Scientist: The target is phage tail protein E from Arsenophonus, or possibly one domain of it, and the binder is a nanobody.

Target sequence: MKKTSNILTINLEEPISRGETPISQVTLRKPQVGDLRGVQLSPLMQMDIDAMIKVLPRIMTSSLNEQEMRQMSPGDFFNLANELGLFLLPKSVTADFPTP

Starting nanobody: EVQLQASGGGFVQPGGSLRLSCAASGAISNVVIMGWFRQAPGKEREFVSAIRASNSDIHYYADSVKGRFTISRDNSKNTVYLQMNSLRAEDTATYYCAWLALLSLGNVKRYWGQGTQVTVSS

The predicted pose of the binder on its target:
């Protein structure tokens, strides 16, 4: 039996602006099907950037707005998208590794 | 294709320590998890420890090694370490490193290193 946290905190290598206090970390929760509404399955399965941009803010405990999402460095975005991808994978695909 | 190289194994007395290293021969894009597995003769491969690429503070340990083993990464993030303290006879195994890369939800790639032998004996 593996104990898996449903909440992940990701440090941003390049903080993004929010007034005088930059955002340097993002916290993600495990998505449910409702968080995927309005996103087509094929782009989601391909980890399409537009699909990831739609879903990621929905699963943030402190959501980023569109302008804040646009500020994100590509590397930080890919880390968040990869974490969302891990949440969406069946456990049989990751078999040996602990996943959320 | 990129290769993983595990090293640092050897002979050690019970209670001793070893530090294993795992380095990639080149860059691997979309890595999400890096970890260690072990296999003793006649037994199935078992999970030992893993660390997430997105946040090095997120790491996992098998119950049998918690409090004794510590996983970490170097600043380049191209090498993963396993510090093994308070070693016991049952830790004797070939240790393998493995990295998981997520290219798409339908294309997950797993990289394995050659094993390094750890033998804990009086």
């Amino acid at each position: 039996m593996k104990k898996t946290s449903n909440i992940l905190t990701i440090n941003l290598e390049e903080p993004i602006s929010r007034g005088e206090t930059p955002i340097s970390q993002v916290t993600l929760r495990k998505p449910q099907v409702g968080d995927l509404r309005g996103v087509q399955l094929s782009p989601l399965m391909q980890m399409d950037i537009d699909a990831m941009i739609k879903v990621l803010p929905r699963i943030m405990t402190s959501s980023l707005n569109e302008q804040e999402m646009r500020q994100m460095s590509p590397g930080d975005f890919f880390n968040l998208a990869n974490e969302l991808g891990l949440f969406l994978l069946p456990k049989s695909v990751t078999a040996d590794f602990p996943t959320p | 294709e990129v290769q993983l190289q595990a090293s640092g194994g050897g002979f050690v007395q019970p209670g001793g320590s070893l530090r294993l290293s795992c380095a990639a021969s080149g860059a691997i894009s979309n890595v999400v998890i890096m970890g260690w597995f072990r296999q003793a003769p006649g037994k199935e491969r078992e999970f030992v420890s893993a660390i997430r690429a997105s946040n090095s503070d997120i790491h996992y340990y098998a119950d049998s090694v918690k409090g004794r083993f510590t996983i970490s990464r170097d600043n380049s993030k191209n090498t993963v370490y396993l510090q093994m303290n308070s070693l016991r006879a049952e830790d004797t195994a070939t240790y393998y490193c493995a990295w998981l890369a997520l290219l798409s939800l339908g294309n997950v790639k797993r990289y394995w290193g050659q094993g390094t032998q750890v033998t804990v004996s009086s």

What is the site like?

Colleague: Numbering sequentially along each chain, without an antibody scheme, the binder's CDR3 covers a largely hydrophobic helical patch around target Met45, Gly85 and Leu89. CDR2 meets target Glu83 and the strand from Leu8 to Asn11, while the target's tail, including Phe97, lies across the framework. All structures and binding outcomes here are computed predictions, not measurements.

Scientist: What does Ser54Asn/Leu102Asp do, in CDR2 and CDR3?

Colleague: Predicted affinity falls sharply, and the binder has no reliable placement. Ser54 originally hydrogen-bonds to target Glu83, while Leu102 nestles against target Met47, Gly85 and Leu89. Burying a carboxylate there is probably costly, though either mutation could contribute.

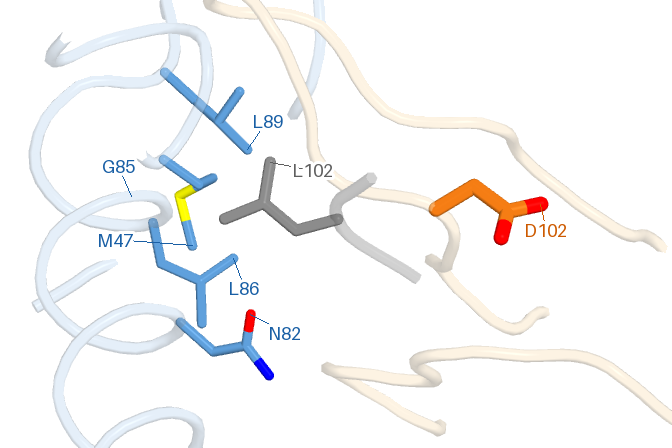
Leu102Asp near target Met47, Gly85 and Leu89, with the old side chain gray, the new one orange and target residues blue. Dashes in these pictures mark polar contacts in a single prediction; the discussion ignores those that don't recur across predictions.

Scientist: And Asn30Ser, in CDR1 of the starting design?

Colleague: Predicted affinity is about the same. Either side chain only grazes target Asn82, so little seems to be at stake. The mutation is not kept.

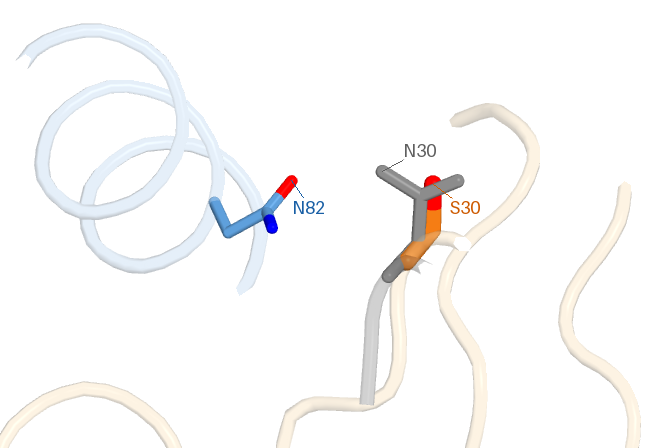
Asn30Ser beside target Asn82.

Scientist: What about Leu105Tyr in CDR3?

Colleague: That design is expected to be a weaker binder. Leucine sits among target Met45, Met47, Gly85, Leu88 and Leu89. Tyrosine keeps the backbone hydrogen bond to Met45 and adds one to target Ala81, but leaves Leu89, and binder Ser104 loses target Gln46. The larger ring may disturb how the loop sits.

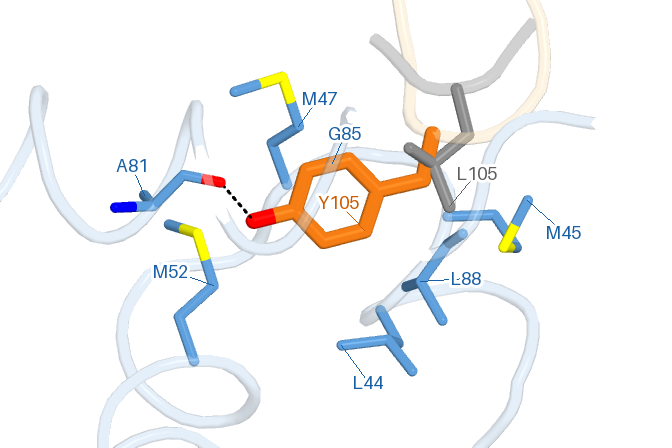
Leu105Tyr among target Leu44, Met45, Met47, Ala81 and Leu88.

Scientist: How does Ile58Thr/Leu102Ile fare?

Colleague: Predicted affinity holds level, so the starting design stays. In CDR2, Thr58 rests on target Leu8, which isoleucine only brushed. Ile102 trades target Asn82 for Leu86 and keeps its other neighbors, suggesting that this patch accepts another aliphatic side chain.

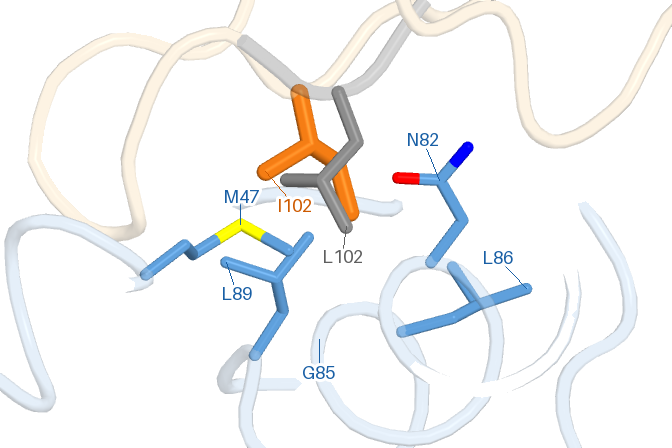
Leu102Ile near target Met47, Asn82, Leu86 and Leu89.

Scientist: And Leu102His alone?

Colleague: Predicted affinity falls. Histidine retains leucine's contacts and adds hydrogen bonds to the backbone of target Asn82 and Leu86, but binder Ala98, Leu100 and Ser104 lose contacts. The new bonds probably do not repay the cost of stripping water from a polar ring.

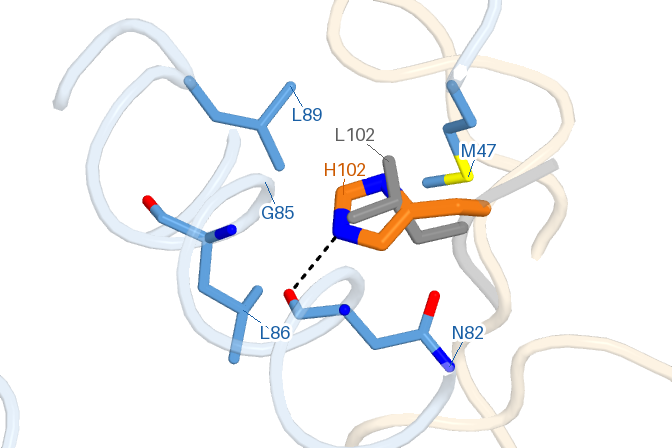
Leu102His near target Met47, Asn82, Gly85 and Leu86.

Scientist: What happens with Val32Gln/Leu105Gln, in CDR1 and CDR3?

Colleague: It is expected to be a much weaker binder, with no trustworthy bound arrangement. Val32 had touched target Asn82 and Leu86, and Leu105 the patch around target Met45. Polar amides plausibly suit those greasy surfaces poorly, but their effects cannot be separated.

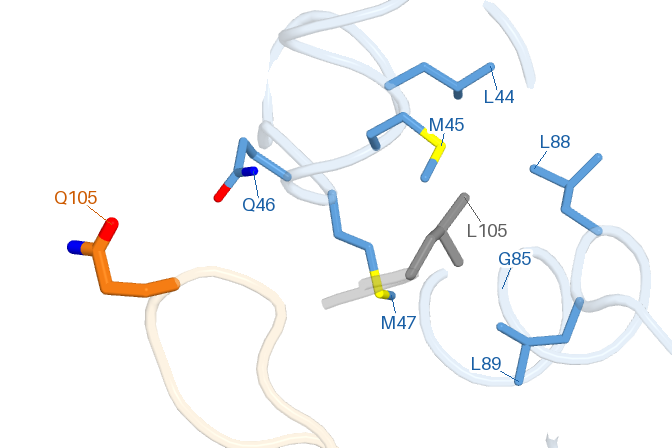
Leu105Gln, laid onto the earlier design's pose, near target Met45, Met47 and Leu88.

Scientist: What about Ile58Thr/Gly106Tyr?

Colleague: Predicted affinity rises, making this the best design so far, and both mutations carry forward. In CDR3, Gly106 hardly reached target Met45, whereas tyrosine lies against Met45 and Gln46. Thr58 again meets target Leu8, and binder Asn55 shifts its hydrogen bonding from target Thr9 to the Asn11 backbone. Covering methionine with an aromatic ring may help, though neither mutation is tested alone.

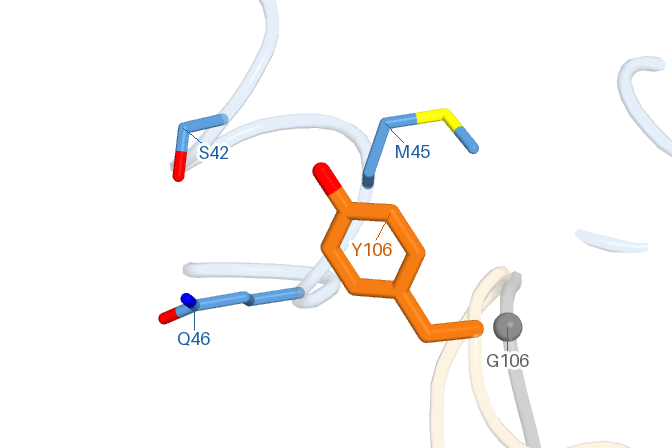
Gly106Tyr beside target Ser42, Met45 and Gln46.

Scientist: From there, what does Asn55Phe/Leu102Asn do?

Colleague: Predicted affinity falls steeply, and the binder's position becomes uncertain. In CDR2, phenylalanine cannot reproduce Asn55's side-chain hydrogen bond to target Asn11. Asn102 puts a polar group where leucine met target Met47 and Leu89. Either could be responsible.

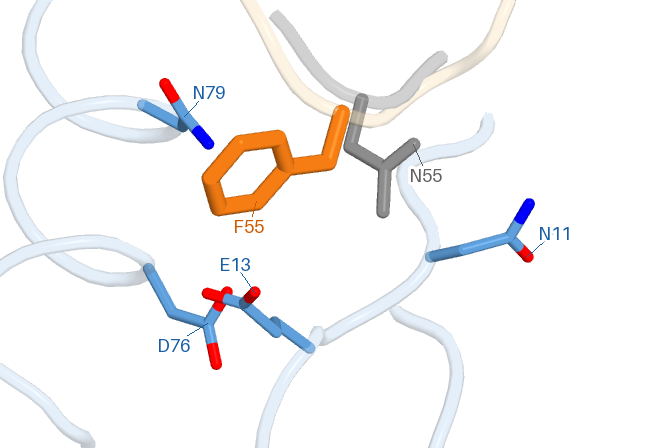
Asn55Phe near target Asn11, Glu13, Asp76 and Asn79.

Scientist: And Gly35Val/Tyr106Trp?

Colleague: There is no clear change in predicted affinity, and neither is kept. Tryptophan covers target Met45 and Gln46 as tyrosine does. In CDR1, Val35 reaches target Phe97, which glycine only skimmed, but binder Phe37 and Ala50 lose that ring, so gains and losses may cancel.

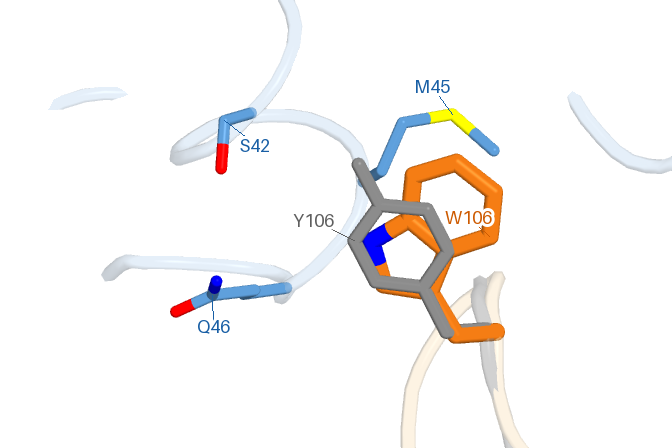
Tyr106Trp beside target Ser42, Met45 and Gln46.

Scientist: How about Gly35Lys/Ser56Glu?

Colleague: This one is expected to be a weaker binder. Lys35 contacts target Phe97, bringing a charge into hydrophobic surroundings. In CDR2, Glu56 gives up serine's contacts with target Leu8 and Ile10, and binder Asn55 loses its backbone pairing with target Asn11. Both changes could hurt.

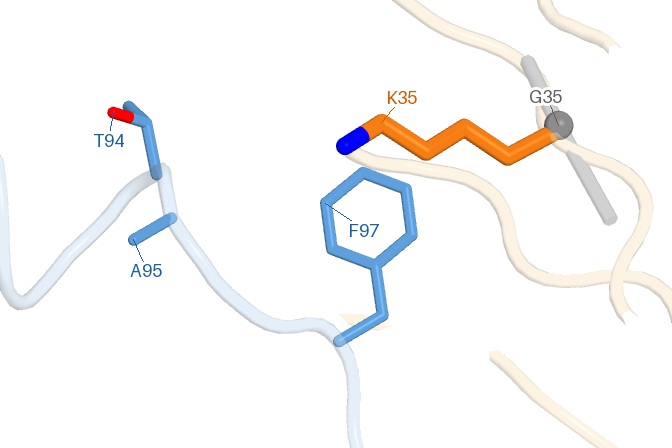
Gly35Lys near target Thr94, Ala95 and Phe97.

Scientist: What comes of Val32Ser/Ala50Thr, in CDR1 and CDR2?

Colleague: The design is expected to be a stronger binder and becomes the best so far. Ser32 keeps target Leu86 but lets go of Asn82. Thr50 preserves alanine's contact with target Phe97 and adds a hydrogen bond to the Pro98 backbone. Binder Arg52 also bonds to the backbone of target Pro100. A better grip on the tail may outweigh binder Asn55's lost bonds to target Asn11, although the credit belongs to the pair.

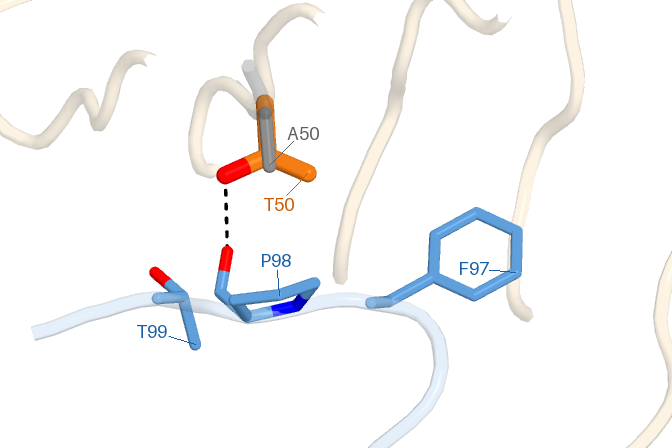
Ala50Thr beside target Phe97, Pro98 and Thr99.

Scientist: And Ser29Phe in CDR1?

Colleague: Predicted affinity rises, so Phe29 joins the best design so far. Neither residue makes lasting contact with the target, so direct contacts do not explain it. Elsewhere, binder Asn55 regains backbone pairing with target Asn11 and bonds to Glu13, possibly an indirect effect on loop shape.

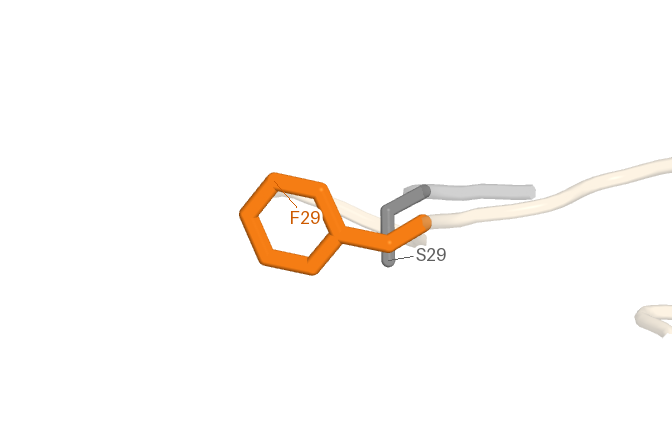
Ser29Phe, with no target residue close enough to be drawn.

Scientist: What does Ser32Asn/Arg110Lys do, in CDR1 and CDR3?

Colleague: Predicted affinity falls a long way. Yet Asn32 still touches target Leu86, and lysine, like arginine, bonds to the target's Val93 backbone, forms a salt bridge with Asp96 and lies on Phe97. Binder Val31 does lose a backbone hydrogen bond to target Asn82, but the contacts do not readily explain so large a drop.

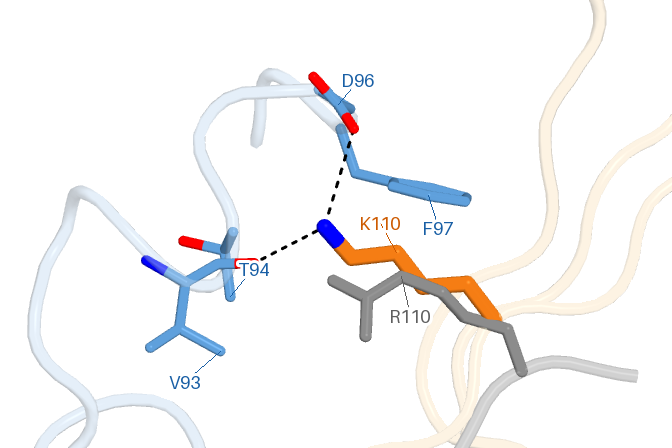
Arg110Lys near target Val93, Asp96 and Phe97.

Scientist: What about Ala98Leu, at the base of CDR3?

Colleague: A much weaker binder is expected. Both residues touch target Phe97, but with leucine the hydrogen bonds from binder Thr50 to target Pro98 and from binder Val31 to target Asn82 disappear. Alanine probably leaves room that the tail needs to settle.

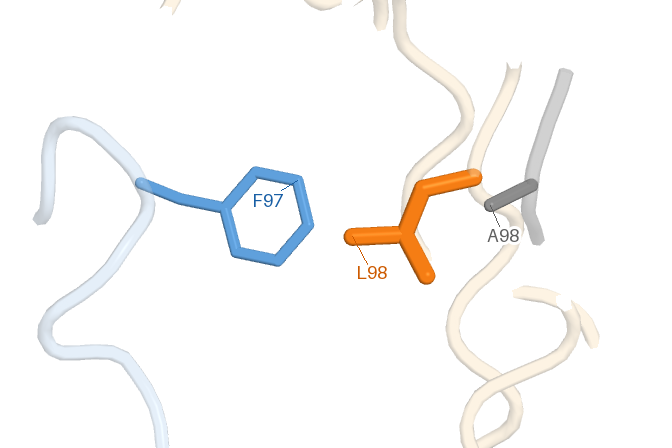
Ala98Leu beside target Phe97.

Scientist: And the reversion Thr50Ala?

Colleague: Predicted affinity falls sharply. Alanine touches target Pro98 but has no hydroxyl to bond to its backbone, and the Phe97 contact goes. Binder Arg52 also loses its hydrogen bonds to target Thr99 and Pro100. This isolates Thr50 as important in this design, probably for holding the tail in place.

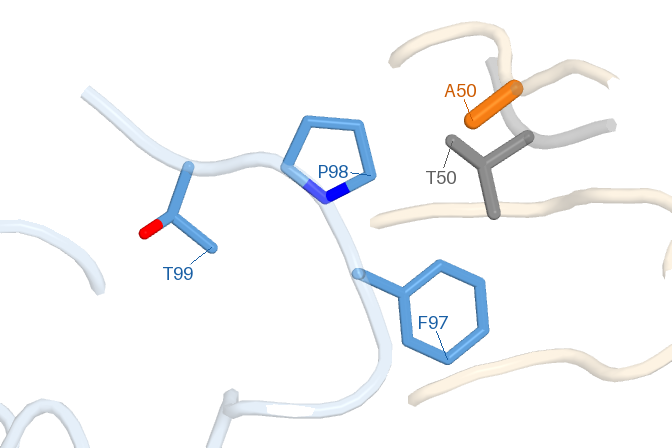
Thr50Ala beside target Phe97, Pro98 and Thr99.

Scientist: How does Thr58Ala compare?

Colleague: It is expected to be a weaker binder. In the best design so far, Thr58 rests against target Pro100, which alanine scarcely reaches. Binder Asn55 also loses its backbone pairing with target Asn11. Threonine's extra bulk may help seat CDR2 between tail and strand.

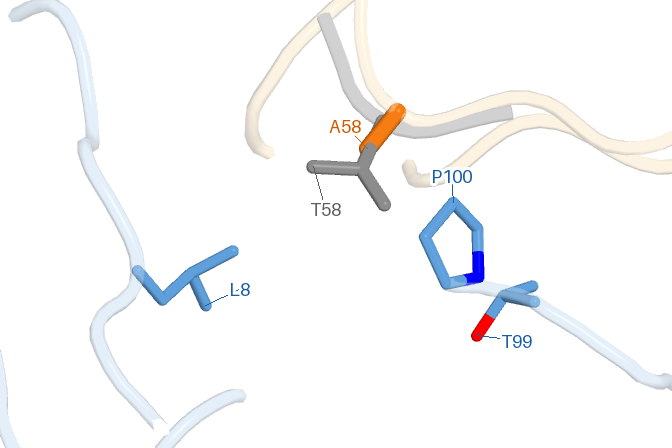
Thr58Ala near target Leu8, Thr99 and Pro100.

Scientist: What happens with Ser56Lys/Arg110Ala?

Colleague: Predicted affinity falls. Lys56 loses serine's contact with target Leu8, much as glutamate did. Ala110 still touches target Phe97, but offers neither the salt bridge to Asp96 nor the hydrogen bond to Val93. The cost could come from either site.

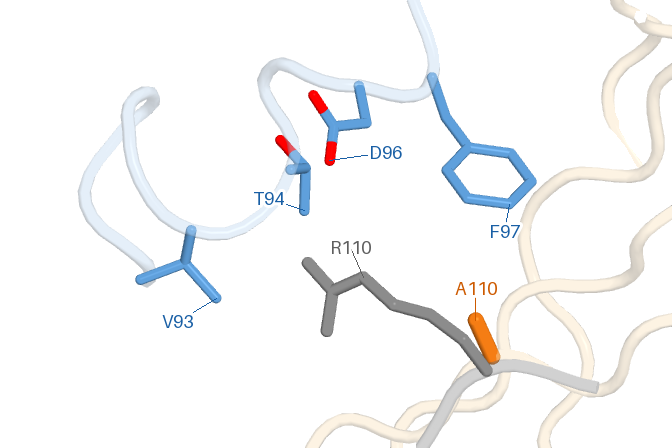
Arg110Ala near target Val93, Asp96 and Phe97.

Scientist: And Arg110Ile by itself?

Colleague: The fall in predicted affinity is large. Isoleucine keeps target Phe97 but loses arginine's polar links to Val93 and Asp96, and binder Thr50 loses its hold on the tail. The alanine design lacked those links too and suffered less, so isoleucine's branched shape may add a penalty.

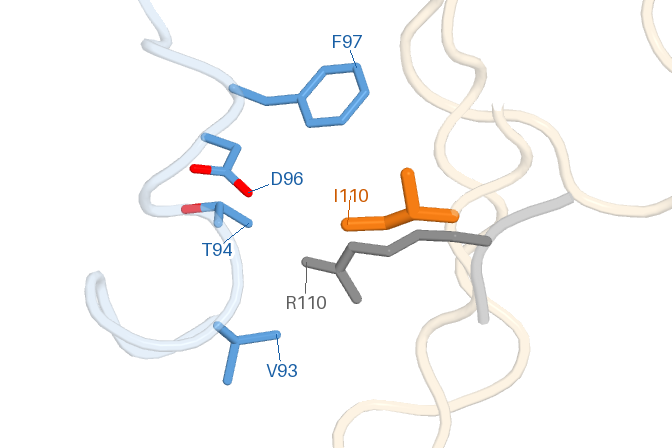
Arg110Ile near target Val93, Asp96 and Phe97.

Scientist: What about Ile33Thr/Arg110Met?

Colleague: That is expected to be a far weaker binder. In CDR1, Thr33 keeps target Phe97 but drops isoleucine's contact with Leu86. Met110 also touches Phe97, without arginine's bonds to target Val93 and Asp96. Lost hydrophobic contact and lost charge pairing may both matter.

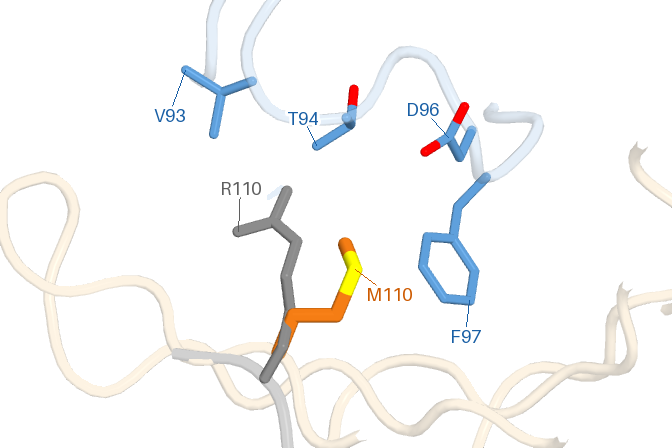
Arg110Met near target Val93, Asp96 and Phe97.

Scientist: Which design is best overall?

Colleague: The one carrying Ser29Phe/Val32Ser/Ala50Thr/Ile58Thr/Gly106Tyr. It is expected to be a much stronger binder than the start, and its interface is predicted with confidence.

Its sequence is: EVQLQASGGGFVQPGGSLRLSCAASGAIFNVSIMGWFRQAPGKEREFVSTIRASNSDTHYYADSVKGRFTISRDNSKNTVYLQMNSLRAEDTATYYCAWLALLSLYNVKRYWGQGTQVTVSS

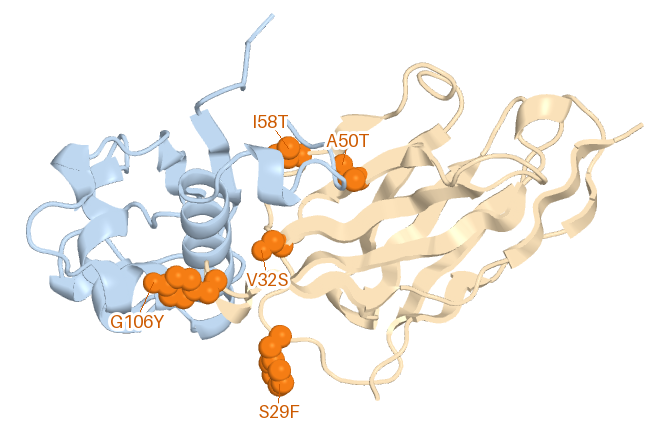
The whole final complex, with the target pale blue, the binder pale orange and side chains that differ from the start as orange spheres.

Scientist: So what does this target want from a binder?

Colleague: On the helical patch, the predictions favor aliphatic side chains: leucine or perhaps isoleucine at binder position 102, and leucine at 105. An aromatic residue at 106 can cover target Met45.

Around target Phe97, they favor a small Ala98 among hydrophobic binder residues such as Ile33, with polar anchors along the tail. Binder Thr50 bonds to the tail's backbone, Thr58 supports its end, and Arg110 pairs with target Asp96. Binder Arg52 links the tail to target Glu83, while binder Asn55 and Ser56 meet the strand. Phe29 is favored too, without steady contact of its own.

The predictions argue against polar residues at binder position 102, tyrosine at 105, extra bulk at 98, alanine at 50 or 58, and replacing Arg110. Charged residues at 35 or 56 and glutamine at 105 also look unfavorable, though that evidence comes only from paired mutations.